Biochemist: How does a binder grip a surface where aromatic rings and a leucine lie among charged and hydroxyl-bearing side chains? Covering the greasy parts also strips water from their polar neighbours. That is the problem facing an 85-residue minibinder against a tetratricopeptide repeat protein from Pseudomonadota.

The target sequence is: DNADIYNSRCWLRATTGTDLKGALEDCNNSLKLKPDEANTLDSRGLVNTKLGLYDKAVADYSAALKLKETAGALYGRGLAKRLGGDKEGGDIDIARAVKIDANVGKDYSSYGL

The starting binder is: SEEELEEAVEILVAAIAELAEKGKFSNPKERHKYLRREFKELFPNLDDKKFNRQFKKVMIAFLKFIETGDPEELRKKLKKIIEEQ

Predicted structure:
């Protein structure tokens, strides 16, 4: 329950861009309570992408994908890879994400990326 | 019309209150999609750029509501956002 509150606030801070350092703290606190939460790892991936910490974002999304393969985590990892300089690897992830959910790119347009 | 404005405000207040309930929609991406769908149904004709800008304001109001728990403040913020259409 505290983990859910931290994850919710992490996500809202990340998508609105209003407090990325606070978002990181929230996601970290959530993961202390529930370490193997794919949703929270995905959220921290977005935080790290917006912070420009692309290697950390890729690691978070990869950990989330090991737990549960989702279009959202694939698309997010793809964007982080591209921004970090791996455009080919990123495009592979994005293409796979779109194959799973054709609307995933539209979803990401509302995340502030 | 004032009645339509108040109806739209109450729809968003109810949606945000439901999403703030502990244990509801434990996946934050699903909460995001739910709120986005509610906002889209209220304003189906906004172009993508304006939609995303106004939806961001709704998300900021939601964030503030999580922090304060004040439904009257939420109502005021949402009314302002809706009136900007």
């Amino acid at each position: 329950d505290n983990a859910d509150i931290y994850n919710s606030r992490c996500w809202l801070r990340a998508t609105t861009g209003t407090d990325l350092k606070g978002a990181l703290e929230d996601c970290n606190n959530s993961l202390k309570l529930k370490p193997d939460e794919a949703n929270t790892l995905d959220s921290r991936g977005l935080v790290n992408t917006k912070l420009g910490l692309y290697d950390k974002a890729v690691a978070d999304y990869s950990a989330a994908l090991k737990l549960k393969e989702t279009a959202g985590a694939l698309y997010g990892r793809g964007l982080a890879k591209r921004l970090g300089g791996d455009k080919e690897g990123g495009d592979i992830d994005i293409a796979r994400a779109v194959k799973i959910d054709a609307n995933v790119g539209k979803d990401y347009s509302s995340y502030g990326l | 019309s004032e009645e339509e404005l108040e109806e739209a405000v109450e729809i968003l207040v109810a949606a945000i209150a439901e999403l703030a309930e502990k244990g509801k929609f434990s996946n934050p991406k699903e909460r995001h999609k739910y709120l986005r769908r509610e906002f889209k149904e209220l304003f189906p004709n906004l172009d993508d750029k304006k939609f995303n800008r106004q939806f961001k304001k709704v998300m900021i109001a939601f964030l503030k509501f999580i922090e304060t728990g004040d439904p009257e403040e939420l109502r005021k913020k949402l009314k302002k956002i809706i009136e900007e259409q």

Structural biologist: Every structure and binding effect I describe is a computed prediction, not a measurement. Each round mutates the incumbent, the best binder so far.

Biochemist: Binder P28 touches target N7 and W11, K29 meets target W11, D42, Y108 and Y111, and R36 pairs with target D107. Do P28Y, K29M and R36K improve binding?

Structural biologist: No, predicted binding worsens. Y28 reaches more of the target, but M29 cannot form the salt bridge to D42, and binder H32 loses W11. Those losses may outweigh the added packing.

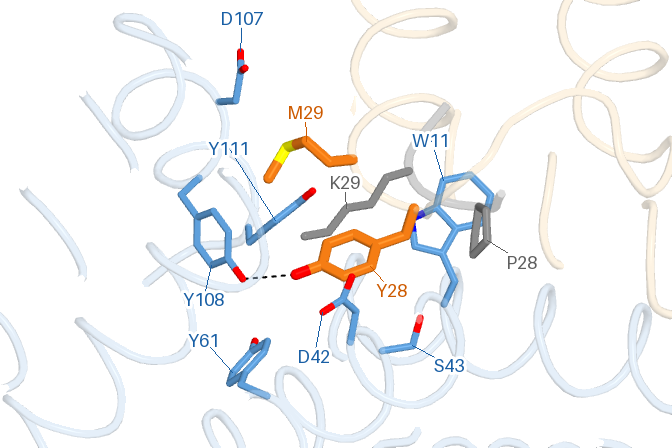
P28Y and K29M near target W11, D42 and Y108, with old side chains gray, new ones orange and target residues blue. These views use one predicted model apiece and draw its polar contacts as dashes; some don't hold up in repeat predictions, and the text doesn't count them.

Biochemist: Binder K33 pairs with target D107, and I60 rests against target T16 and T18. How is binding after K33R and I60K?

Structural biologist: Predicted to be better, so both stay. R33 bridges target D101 and D107, while K60 keeps only T16. The broad guanidinium plausibly suits the paired acids, though neither mutation is isolated here.

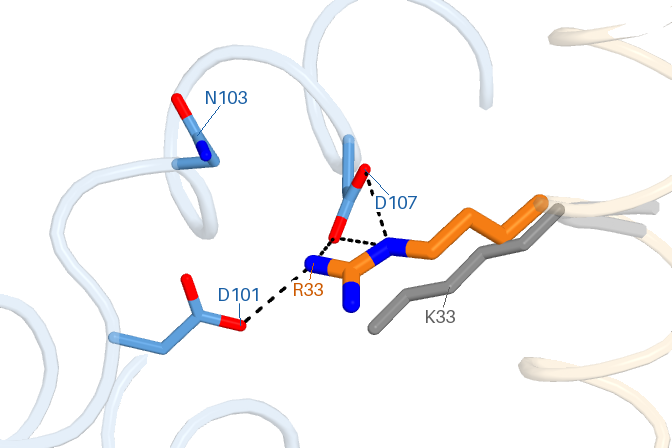
K33R beside target D101 and D107.

Biochemist: Binder R36 now lies against target K106, and K56 against target T16. How does R36I with K56V compare with the incumbent?

Structural biologist: It falls short in the prediction. I36 only grazes target S110, and V56 scarcely reaches T16. These branched side chains may be too short.

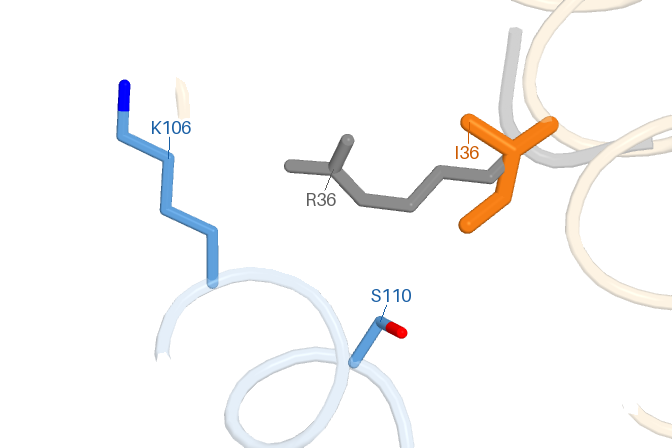
R36I near target K106 and S110.

Biochemist: Binder K29 pairs with target D42, R36 touches target K106, and L63 covers target L12, R13 and T18. Does binding drop with K29R, R36M and L63K?

Structural biologist: Yes, computed binding drops. R29 keeps D42, but K63 loses T18, and binder E67 loses its salt bridge to R13. A positive charge beside R13 may be responsible.

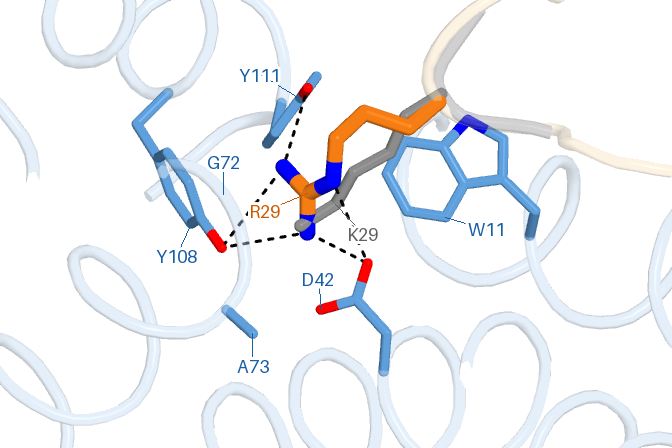
K29R among target W11, D42, Y108 and Y111.

Biochemist: Binder M59 contacts target T15 and T16. Does M59L leave binding better or worse?

Structural biologist: Better, by prediction, and it carries forward. L59 settles against target L12 instead, suggesting that a compact hydrocarbon fits well against that nonpolar neighbour.

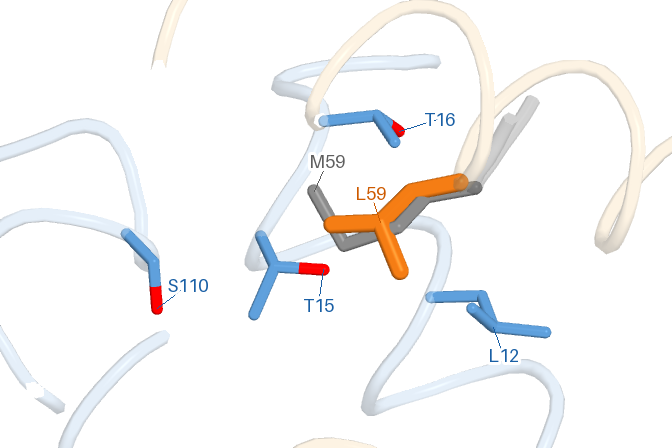
M59L near target L12, T15 and T16.

Biochemist: Binder L19 and K77 have no stable target contact, and R36 sits by target K106. Should L19F, R36F and K77L keep, gain or lose binding?

Structural biologist: A loss is expected. F36 meets target S110, while binder N52 loses its hydrogen bond to the backbone of target S109. The other two mutations might also disturb the fold.

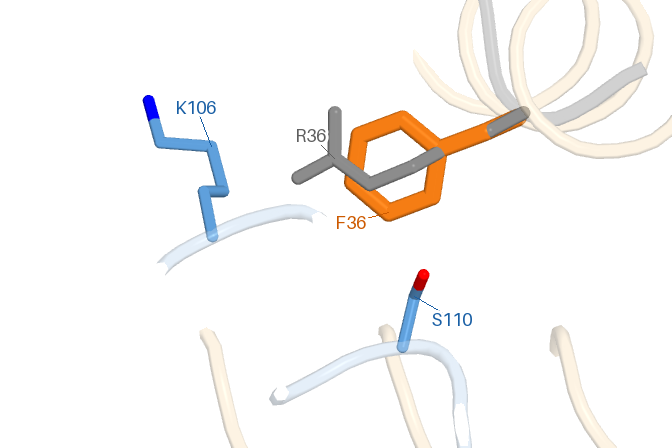
R36F near target K106 and S110.

Biochemist: Binder N27 hydrogen-bonds to target N39, while L59 and K60 touch target L12 and T16, respectively. Do N27F, L59V and K60R help?

Structural biologist: No, predicted binding is far worse. The binder cannot be placed reliably, so there are no contacts to explain why.

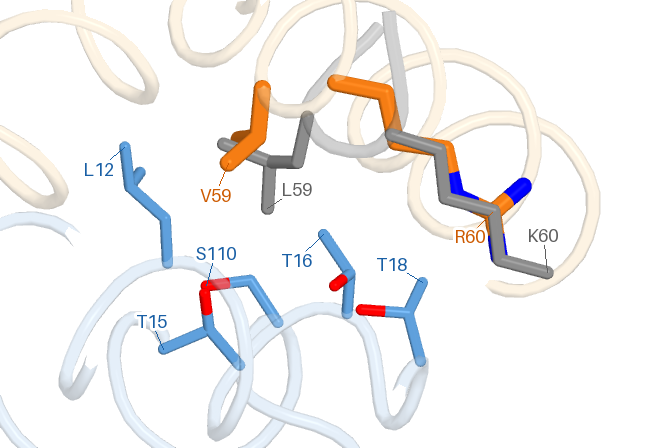
L59V and K60R near target L12 and T16.

Biochemist: Again, binder N27 meets target N39, K29 target W11 and D42, and R36 target K106. How is binding after N27S, K29R and R36M?

Structural biologist: Modelled as better, and all three stay. S27 touches N39, and M36 touches target D107. R29 keeps the D42 salt bridge and hydrogen-bonds to target Y108, Y111 and the G72 backbone. That network may help, as may removing a charge near K106. K29R and R36M lost earlier alongside L63K, which casts further suspicion on that lysine.

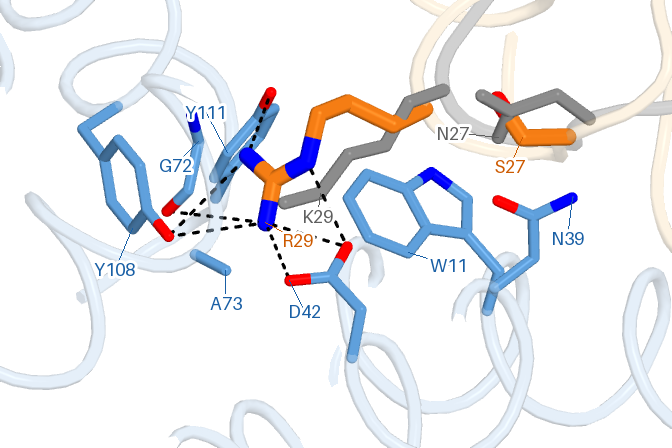
K29R and N27S near target N39, D42, Y108 and Y111.

Biochemist: Binder R31 engages target D4 and S8, H32 hydrogen-bonds to target W11 and S110, and L59 touches target L12. How do R31D, H32Y and L59T compare?

Structural biologist: They fall far below the incumbent in predicted affinity. Y32 retains its packing, but D31 loses both partners and T59 hardly reaches L12. Charge reversal near D4 and lost nonpolar contact could both contribute.

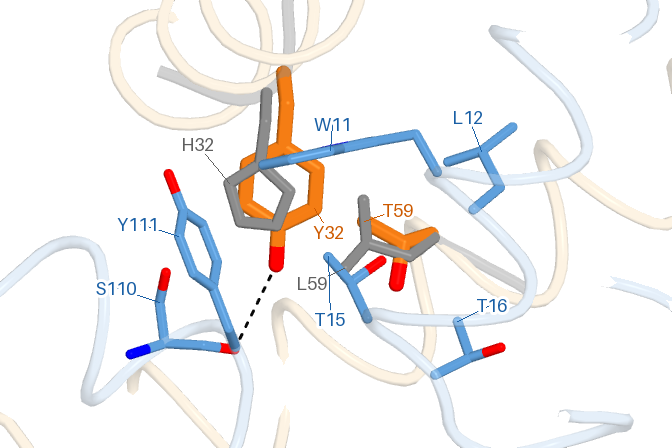
H32Y and L59T near target W11, L12 and S110.

Biochemist: Binder R29 holds its network around target D42, L63 covers target R9, L12, R13 and T18, and E67 pairs with R13. Does binding fall with R29Q, L63Y and E67I?

Structural biologist: Yes, it is predicted to fall. Q29 hydrogen-bonds to D42 and Y63 to R13, but both salt bridges disappear. Neutral partners probably compensate these charges less well.

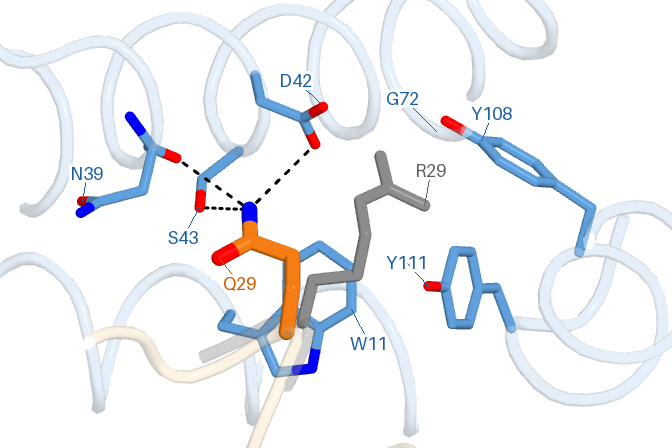
R29Q near target N39, D42 and S43.

Biochemist: Binder K22 has no lasting target contact, and L63 sits against target R9, L12, R13 and T18. Are K22I and L63F better or worse?

Structural biologist: Worse, in the model. F63 loses T18, binder L59 leaves L12, and binder E67 leaves R13. The larger ring may crowd its neighbours.

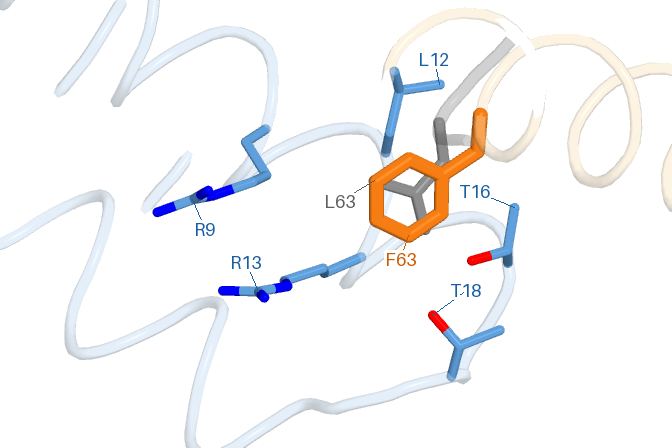
L63F near target R9, L12 and R13.

Biochemist: Binder K60 leans on target T16. Should K60S keep, gain or lose binding?

Structural biologist: It is expected to keep it, and the incumbent stands. S60 only brushes T16, but binder K56 gains a hydrogen bond to that residue's backbone, perhaps compensating.

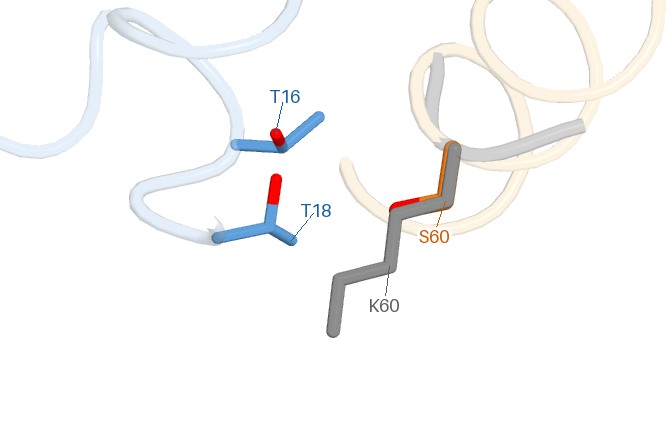
K60S near target T16 and T18.

Biochemist: Binder L59 rests on target L12. Does L59H make it stick better?

Structural biologist: No, computed binding weakens, although H59 retains L12 and hydrogen-bonds to target T15. Burying a polar ring may cost more than that bond repays.

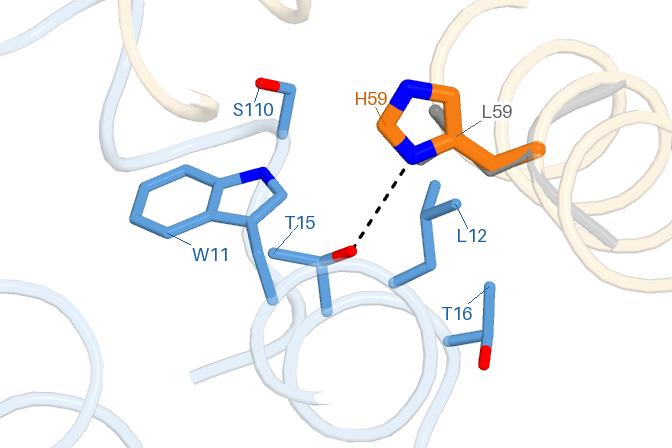
L59H near target L12 and T15.

Biochemist: Back to binder K60, against target T16. How is binding after K60I?

Structural biologist: Predicted to be about the same, so K60 remains. I60 touches target T16 and T18. Since this reversal changes little, K33R probably supplied the earlier gain.

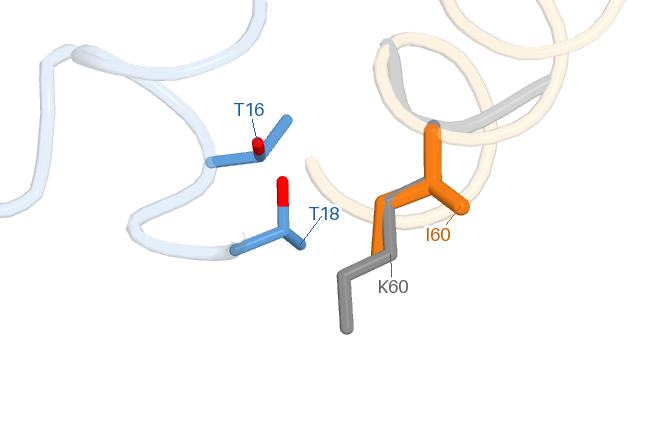
K60I near target T16 and T18.

Biochemist: Binder G23 lies in a loop without a steady target partner. How does G23E compare?

Structural biologist: It closely matches the incumbent in the prediction and is not kept. E23 finds no partner either, which probably explains it.

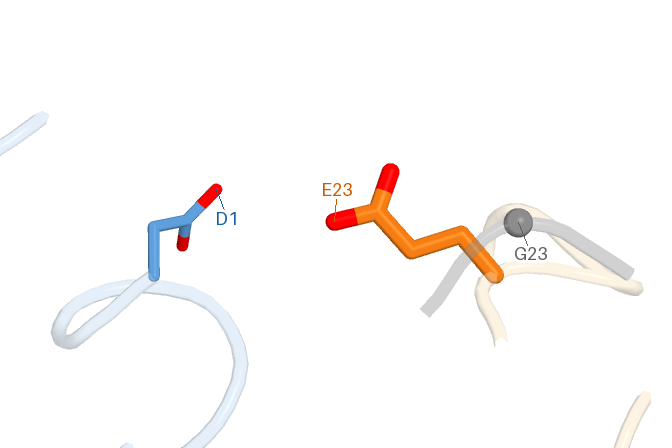
G23E with target D1.

Biochemist: Binder N52 bonds to the backbone of target S109, while L59 and L63 share target L12. Does binding go down with N52E, L59F and L63E?

Structural biologist: Yes, predicted binding falls steeply. No dependable bound arrangement emerges, so blaming bulk or charge around L12 is only a guess.

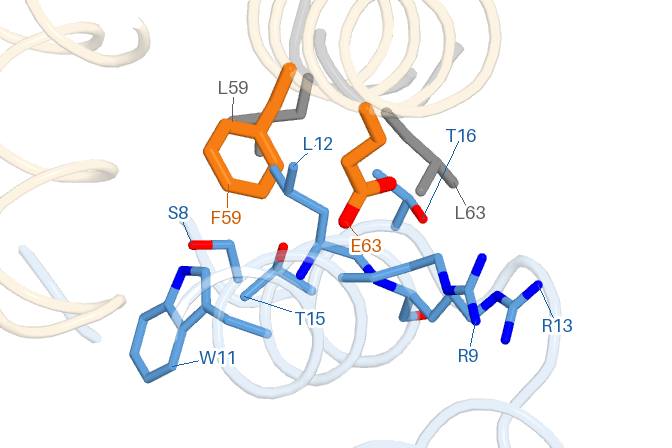
L63E and L59F laid onto the earlier design's pose, near target R9, L12 and R13.

Biochemist: Binder R29 links target D42, G72, Y108 and Y111. Is R29Y better or worse?

Structural biologist: Far worse, as computed. Y29 hydrogen-bonds to target D101 and D107, the D42 salt bridge vanishes, and binder S26 and S27 leave target N39. This position appears to need a positive charge.

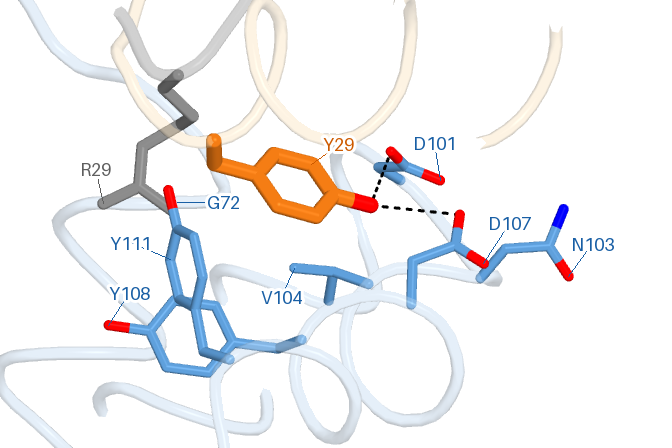
R29Y near target D101, D107 and Y108.

Biochemist: Which design is best overall?

Structural biologist: The one carrying N27S, K29R, K33R, R36M, M59L and I60K, predicted to bind far better than the start, with a confidently modelled interface.

Its sequence is: SEEELEEAVEILVAAIAELAEKGKFSSPRERHRYLMREFKELFPNLDDKKFNRQFKKVLKAFLKFIETGDPEELRKKLKKIIEEQ

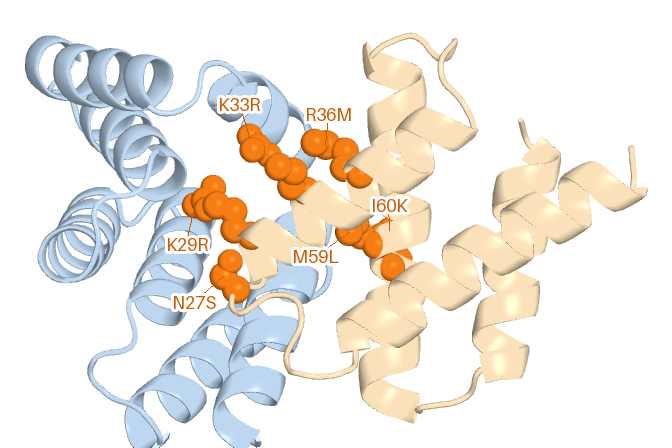
The final complex, with the target pale blue, the binder pale orange and side chains that differ from the start as orange spheres.

Biochemist: What does this target want from a binder?

Structural biologist: On the binder's second helix, the predictions favor long cations: R29 lying against target W11 while pairing with D42, and R33 spanning target D101 and D107. Binder R31 and H32 add polar contacts, and M36 avoids a like charge beside target K106, though none of these three is tested alone.

On the third helix, they favor leucines at 59 and 63 around target L12, with binder E67 pairing with target R13. The evidence is clearest at 59, while position 60 tolerates lysine, serine or isoleucine. They argue against removing the charge at 29 or putting a polar side chain at 59, and, less certainly, against charged or aromatic residues at 63.